Designing a minibinder for a low molecular weight protein arginine phosphatase

The target is the low molecular weight protein arginine phosphatase of a Clostridia bacterium.

Target sequence: MKRILIVCTGNTCRSPMAGALAAKLAGEEFGREVEIKTAGIAAFPGAPASPQAVTVMEEKGLDLAEHAAQPVSLELVEWAELILTMTAGHKQVMLGQFPQAGQKLFTLGEYAGNPAPQEIPDPFGGTVEDYRRTAQVLEEALRGVLAVLSKEN

Starting binder sequence: GNYKISRKDLVEMMSEAARELAEYAGINPSKEEVEKYVDKYLDEVDYDDYSPLELIKEFFEAAKEELGI

All structures and binding effects described here are computed predictions, not measurements.

1. What does K4N/I56M do to the starting design, the first baseline? Binder K4, in a loop, grazes target Q92, and I56, in helix 3, rests against target I41 and V93. The pair is predicted to be neutral, so the baseline stays. N4 still grazes Q92, while M56 keeps I41 but loses V93. Methionine is also hydrophobic, which may make it an adequate substitute in this setting.

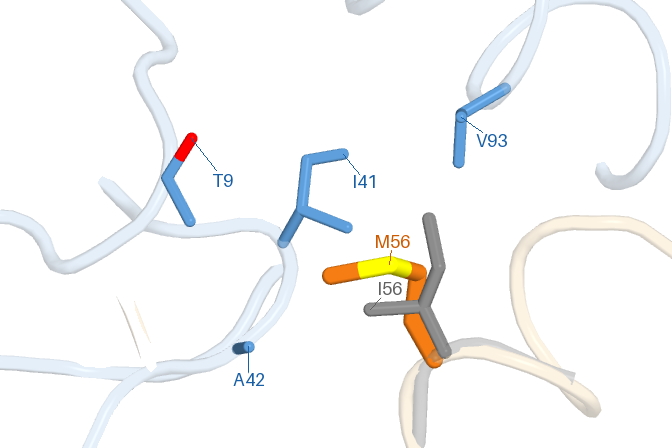
I56M near target T9, I41, A42 and V93, with the old side chain gray, the new one orange and target residues blue. The close-ups each come from a single predicted structure, whose polar contacts are dashed; the text counts only contacts that most of the models share.

2. How does Y3K/L53E fare? Binder Y3, in a loop, lies against target L95, and L53, in helix 3, meets target I41, V93, Q97 and F98. The modelled interaction is about as strong as the baseline's, and neither replacement is kept. K3 only brushes target Q92, and E53 gives up the hydrophobic partners but hydrogen-bonds to Q97. That bond, with new contacts from binder E20 to target G10 and binder L21 to target F44, may offset the losses.

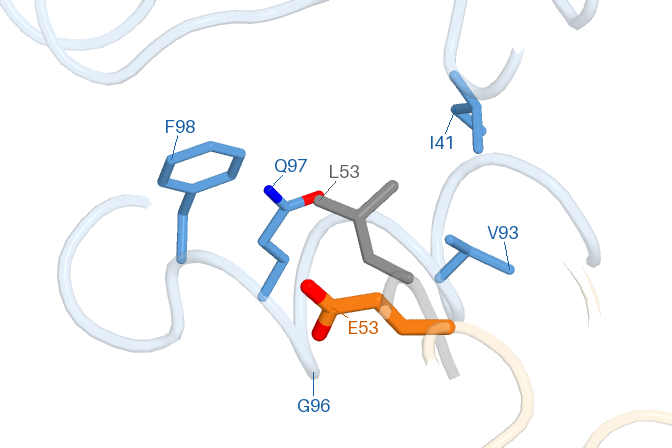
L53E with target I41, V93, G96, Q97 and F98.

3. What happens with D9G/A17G in helix 1? Binder D9 sits against target G89, and A17 lightly touches target T9 and A42. The modelled interaction gets weaker, and the pair is dropped. The binder cannot be placed reliably, so there are no new contacts to interpret. Glycine favors helices poorly, and adding it at both sites may loosen this one.

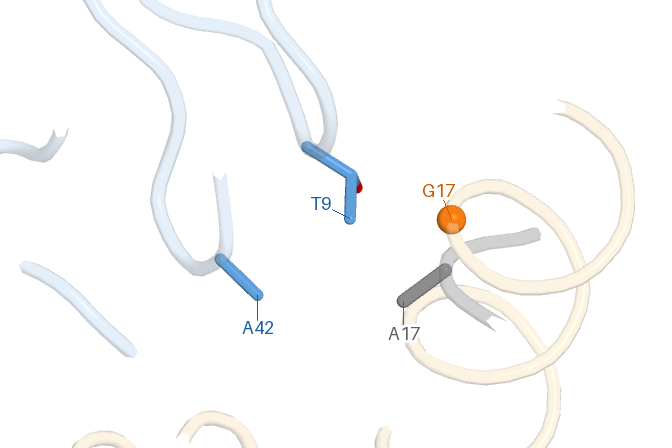
A17G with target T9 and A42.

4. What is the effect of I56W/K57V in helix 3? Binder I56 contacts target I41 and V93, while K57 skims target I41 and V72. This combination is predicted to be deleterious and is discarded. No dependable bound arrangement emerges. Tryptophan may be too bulky for the space, though valine, less suited to a helix than lysine, could also contribute.

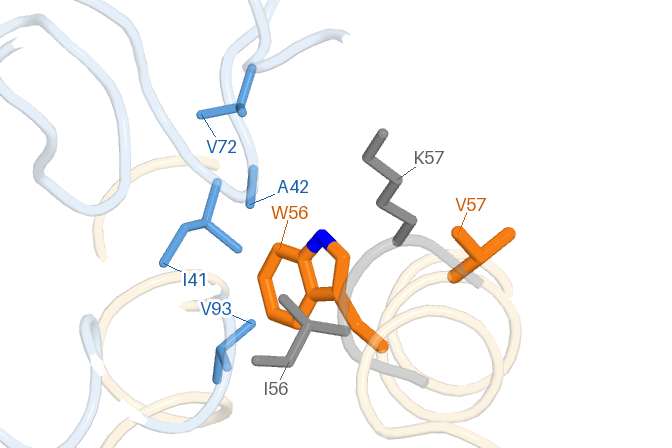
I56W/K57V with target I41, A42, V72 and V93.

5. Does Y24F/S51H change anything? Binder Y24, in helix 1, leans on target F44, and the loop residue S51 hydrogen-bonds to target Q97. The predicted effect is neutral, leaving the baseline in place. F24 keeps the F44 contact, while H51 loses the bond and only brushes target G96 and Q97. Neither original hydroxyl appears essential.

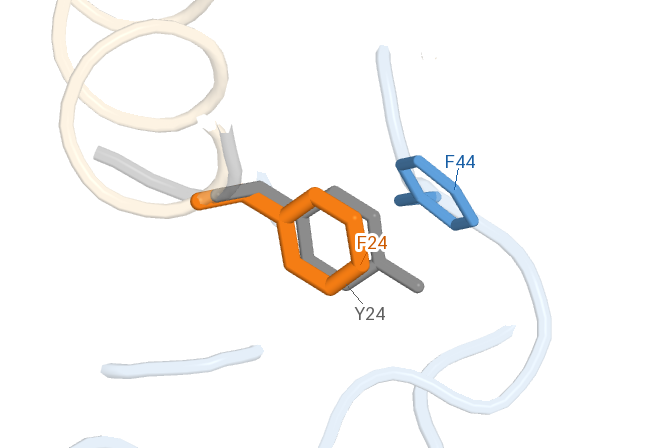
Y24F with target F44.

6. What comes of N2K/D9F? Binder N2, in a loop, has no lasting contact with the target, and D9 rests on target G89. The modelled interaction holds roughly steady, and the baseline is retained. K2 likewise finds no steady partner, while F9 touches G89 and target Q92, and binder I5 gains target V93. The ring fits, but perhaps gains little against a glycine and a polar glutamine.

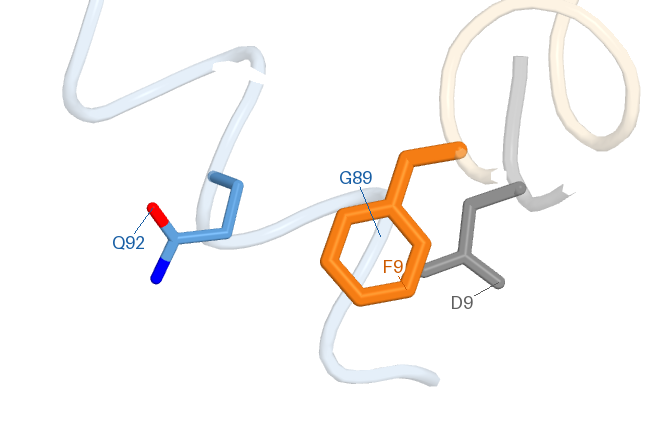
D9F with target G89 and Q92.

7. And what of D9Y/S51D? In the baseline, binder D9 meets target G89 and S51 bonds to target Q97. These replacements are predicted to be neutral and are not carried forward. Y9 spreads over target A88, G89 and Q92, and binder Y3 gains a hydrogen bond to Q92. However, D51 loses the Q97 bond, and binder E12 comes near the like-charged target E119, so gains and losses may cancel.

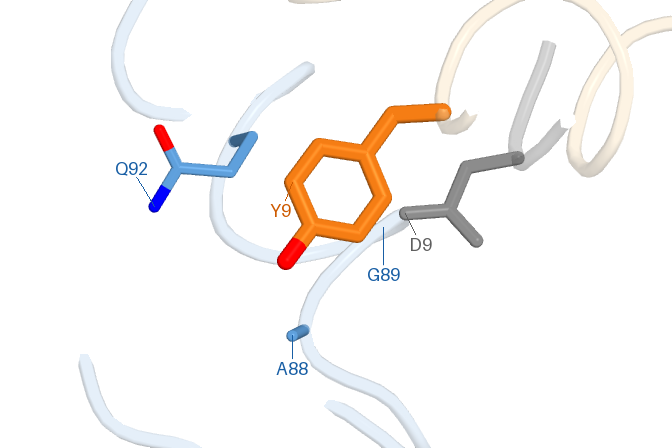
D9Y with target A88, G89 and Q92.

8. How does the binder respond to M13L/E23G in helix 1? Its M13 lies against target G89, H90 and V93, and its E23 against target F124. The modelled interaction gets stronger, and this design becomes the baseline. L13 keeps G89 and H90 and exchanges V93 for target I41. G23 hardly reaches F124, but binder R19 now hydrogen-bonds to that residue's backbone. Leucine may fit more snugly, or removing E23 may free R19, but the trial cannot separate these explanations.

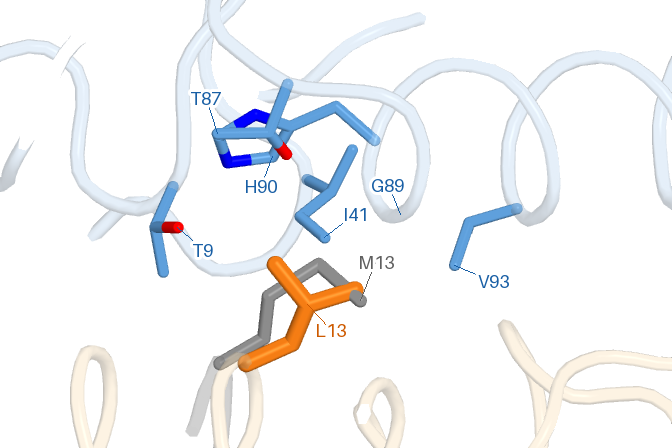
M13L with target T9, I41, T87, G89, H90 and V93.

9. What follows from E16Q/E20W, also in helix 1? Binder E16 forms a salt bridge with target R14 and a hydrogen bond with target T9, close to the like-charged target D122. Binder E20 bonds to target T12 and touches F124. The prediction is deleterious, so the baseline stands. Q16 hydrogen-bonds to T9 and R14, while W20 keeps the T12 bond and contacts target F44, A47 and F124. Losing the salt bridge may outweigh the broader packing, although the tryptophan could itself be costly.

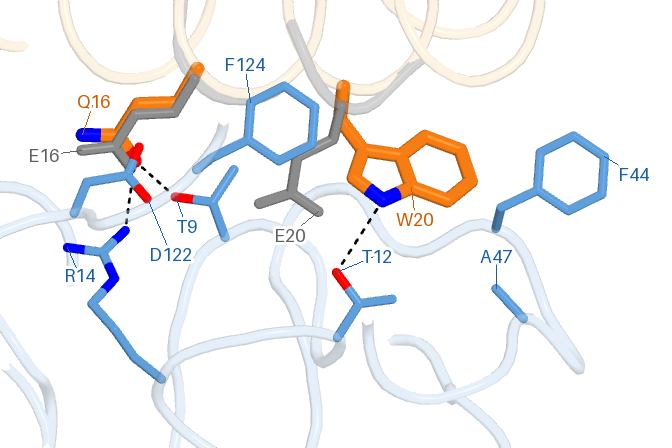
E16Q/E20W with target T9, T12, R14, F44, A47, D122 and F124.

10. Where does L21I/Y24R lead? In helix 1, binder L21 grazes target F44, and Y24 covers F44 and target A47. The modelled interaction is essentially unchanged, and the pair is set aside. Both I21 and R24 settle against F44, while the A47 contact disappears. Arginine's long chain and flat charged end can lie against a ring, which may let it stand in for tyrosine.

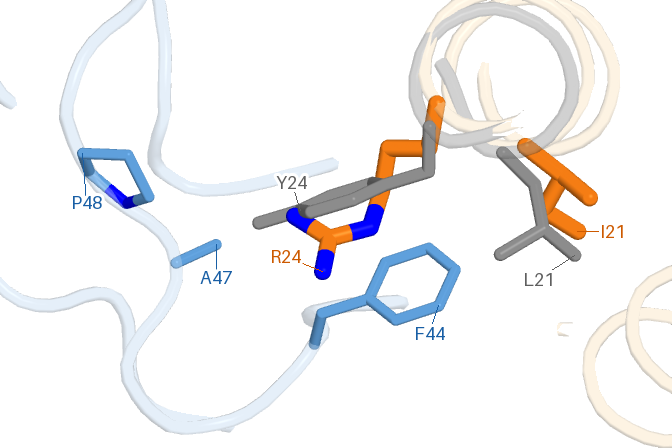
L21I/Y24R with target F44, A47 and P48.

11. What if the pair is E20L/Y24R? Binder E20 bonds to target T12 and touches F124 near the acidic D122, while binder Y24 meets target F44 and A47. A neutral effect is predicted, and the baseline remains. L20 keeps F124 without the T12 bond, and R24 keeps F44. The bond may be dispensable, or its loss may be balanced by removing a negative charge near D122.

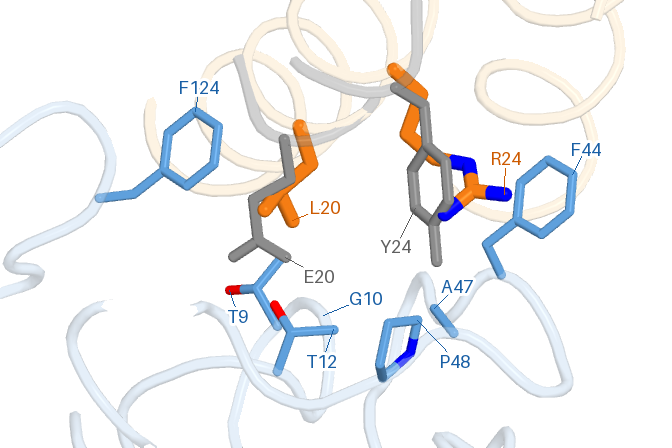
E20L/Y24R with target T9, G10, T12, F44, A47, P48 and F124.

12. How does E16I/N28H affect the interface? Binder E16 pairs with target R14 and bonds to target T9, while the loop residue N28 brushes target G125. The modelled interaction weakens, and neither replacement is adopted. I16 touches T9 and target D122 but can form neither polar link. H28 has no steady partner, and binder R19 loses its bond to the target F124 backbone. As in trial 9, the missing charge at position 16 is a plausible cause.

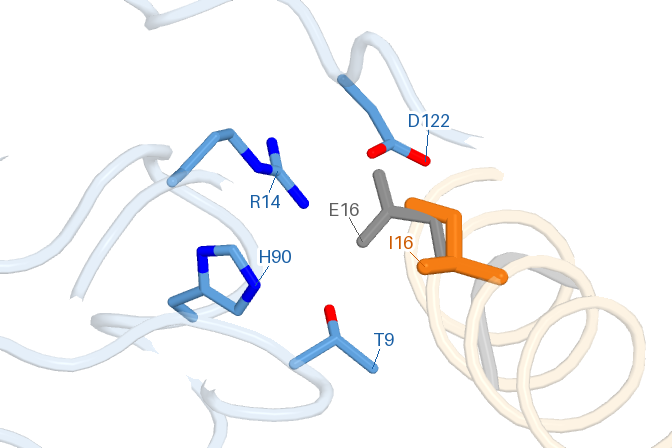
E16I with target T9, R14, H90 and D122.

13. What does L13V do alone? Binder L13 sits against target I41, G89 and H90. The replacement is predicted to be neutral, so leucine stays. V13 keeps those partners and adds target V93, and binder E16 gains a hydrogen bond to H90, though binder E12 approaches the acidic target E119. The site seems to accept either branched hydrophobic side chain.

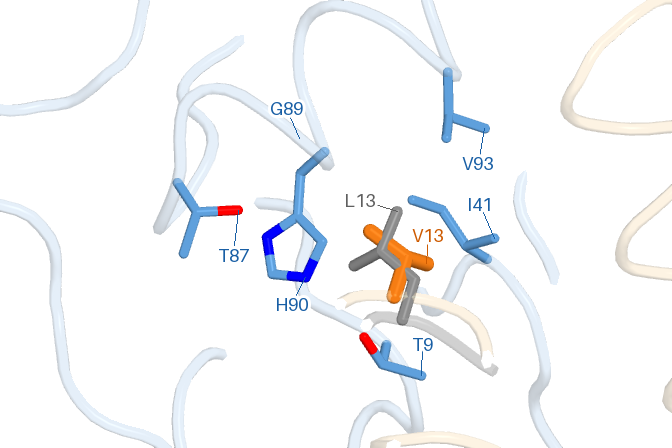
L13V with target T9, I41, T87, G89, H90 and V93.

14. What is the result of K4N/E54T? In the current baseline, neither binder K4 nor E54, in helix 3, holds a steady contact with the target. The pair is predicted to be beneficial and is carried into a new baseline. N4 just reaches target Q92 and T54 just reaches target Q97, while binder Y24 loses target A47. These faint contacts do not explain the gain. K4N also appeared in the neutral trial 1, but neither replacement is tested alone.

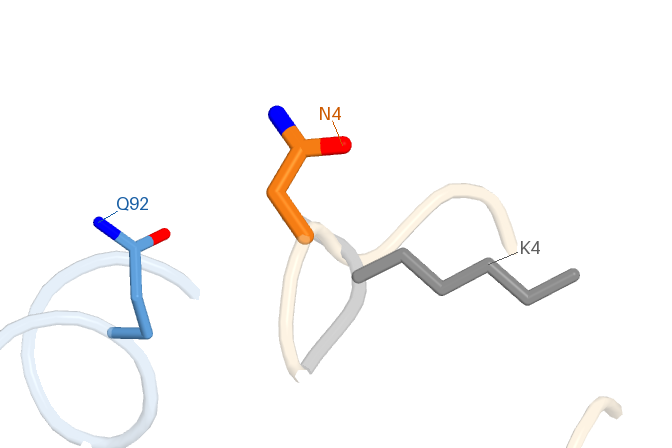
K4N with target Q92.

15. How does I5F/E16M turn out? Binder I5, in a loop, rests against target Q92, and E16 holds its links to target T9 and R14. The modelled interaction gets much weaker, and the baseline is kept. The binder has no reliable placement on the target. Methionine cannot make the salt bridge, which fits the other results at position 16, but the larger F5 may add to the loss.

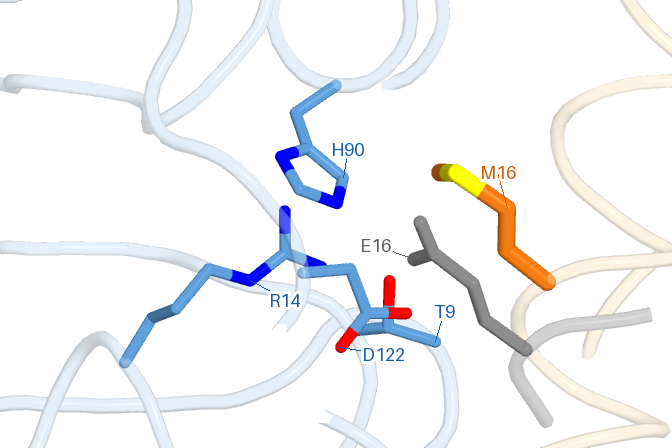
E16M with target T9, R14, H90 and D122.

16. What does the single replacement F60R do? Binder F60, in helix 3, lies across target A42, A43 and F44. The modelled interaction becomes stronger, and R60 joins the baseline. The arginine stays against F44 and hydrogen-bonds to the A42 backbone. Elsewhere, binder N28 gains a bond to the target G125 backbone, while binder S51 loses its bond to target Q97. Arginine probably suits this spot because it can both cover a ring and donate a hydrogen bond, which phenylalanine cannot.

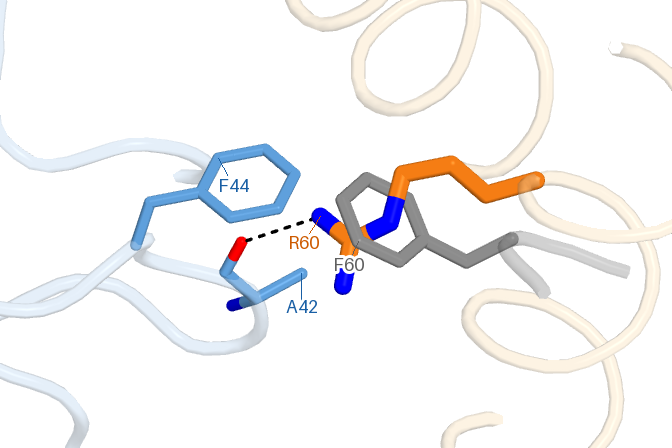
F60R with target A42 and F44, with the old binder laid onto the new pose.

17. What does I56M do by itself on this baseline? Binder I56 now makes only light contact with target I41, A42 and V93. The replacement is predicted to be strongly deleterious, and isoleucine stays. M56 presses against A42, binder L21 loses target F44, and binder S51 regains its bond to target Q97. These shifts do not clearly account for so large a loss. Since I56M was part of a neutral pair in trial 1, its effect seems to depend on its surroundings, possibly the nearby L13 or R60.

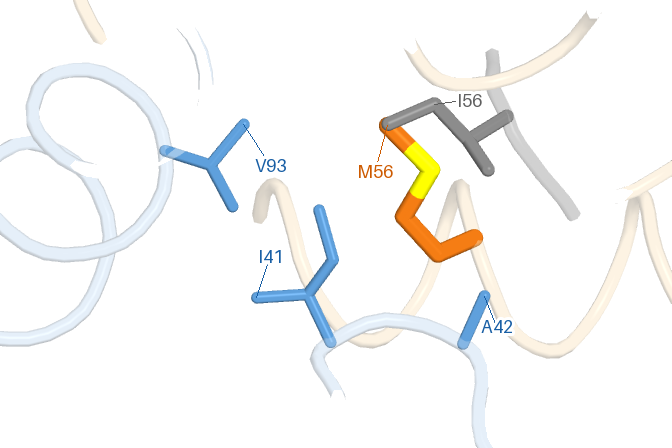
I56M with target I41, A42 and V93.

The best design overall comes from trial 16 and carries K4N/M13L/E23G/E54T/F60R. Its modelled interaction is much stronger than the starting design's, and its interface is predicted with confidence.

Final binder sequence: GNYNISRKDLVELMSEAARELAGYAGINPSKEEVEKYVDKYLDEVDYDDYSPLTLIKEFREAAKEELGI

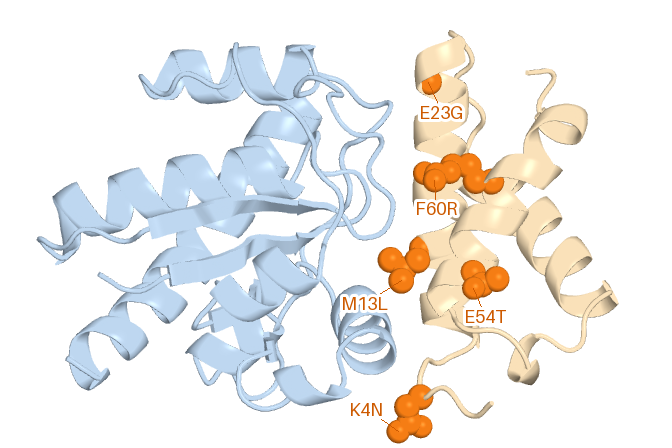
The whole final complex, with the target pale blue, the binder pale orange and side chains that differ from the start shown as orange spheres.

What does this target want from a binder? The predictions favor glutamate at binder position 16, paired with target R14 and bonded to target T9. Every design without it has a weaker modelled interaction, although each also carries a second replacement. They favor a compact hydrophobic residue, leucine or valine, at position 13 against target I41, G89 and H90. At position 60 they favor arginine, which meets target F44 and the A42 backbone and is the only replacement predicted to be beneficial on its own. Position 56 is best left as isoleucine, despite its light contacts.

Binder R19 and N28 add hydrogen bonds to the backbone of target F124 and G125. There is more freedom at position 24, where tyrosine, phenylalanine and arginine all lie against F44, and at position 20, where glutamate or leucine can meet F124. The predictions argue against removing the charge at 16, placing glycines at both 9 and 17, combining W56 with V57, and using methionine at 56 in the final design. Added aromatic contact at position 9 brings no predicted gain in the pairs tried, and a replacement tolerated on one baseline needs checking again on the next.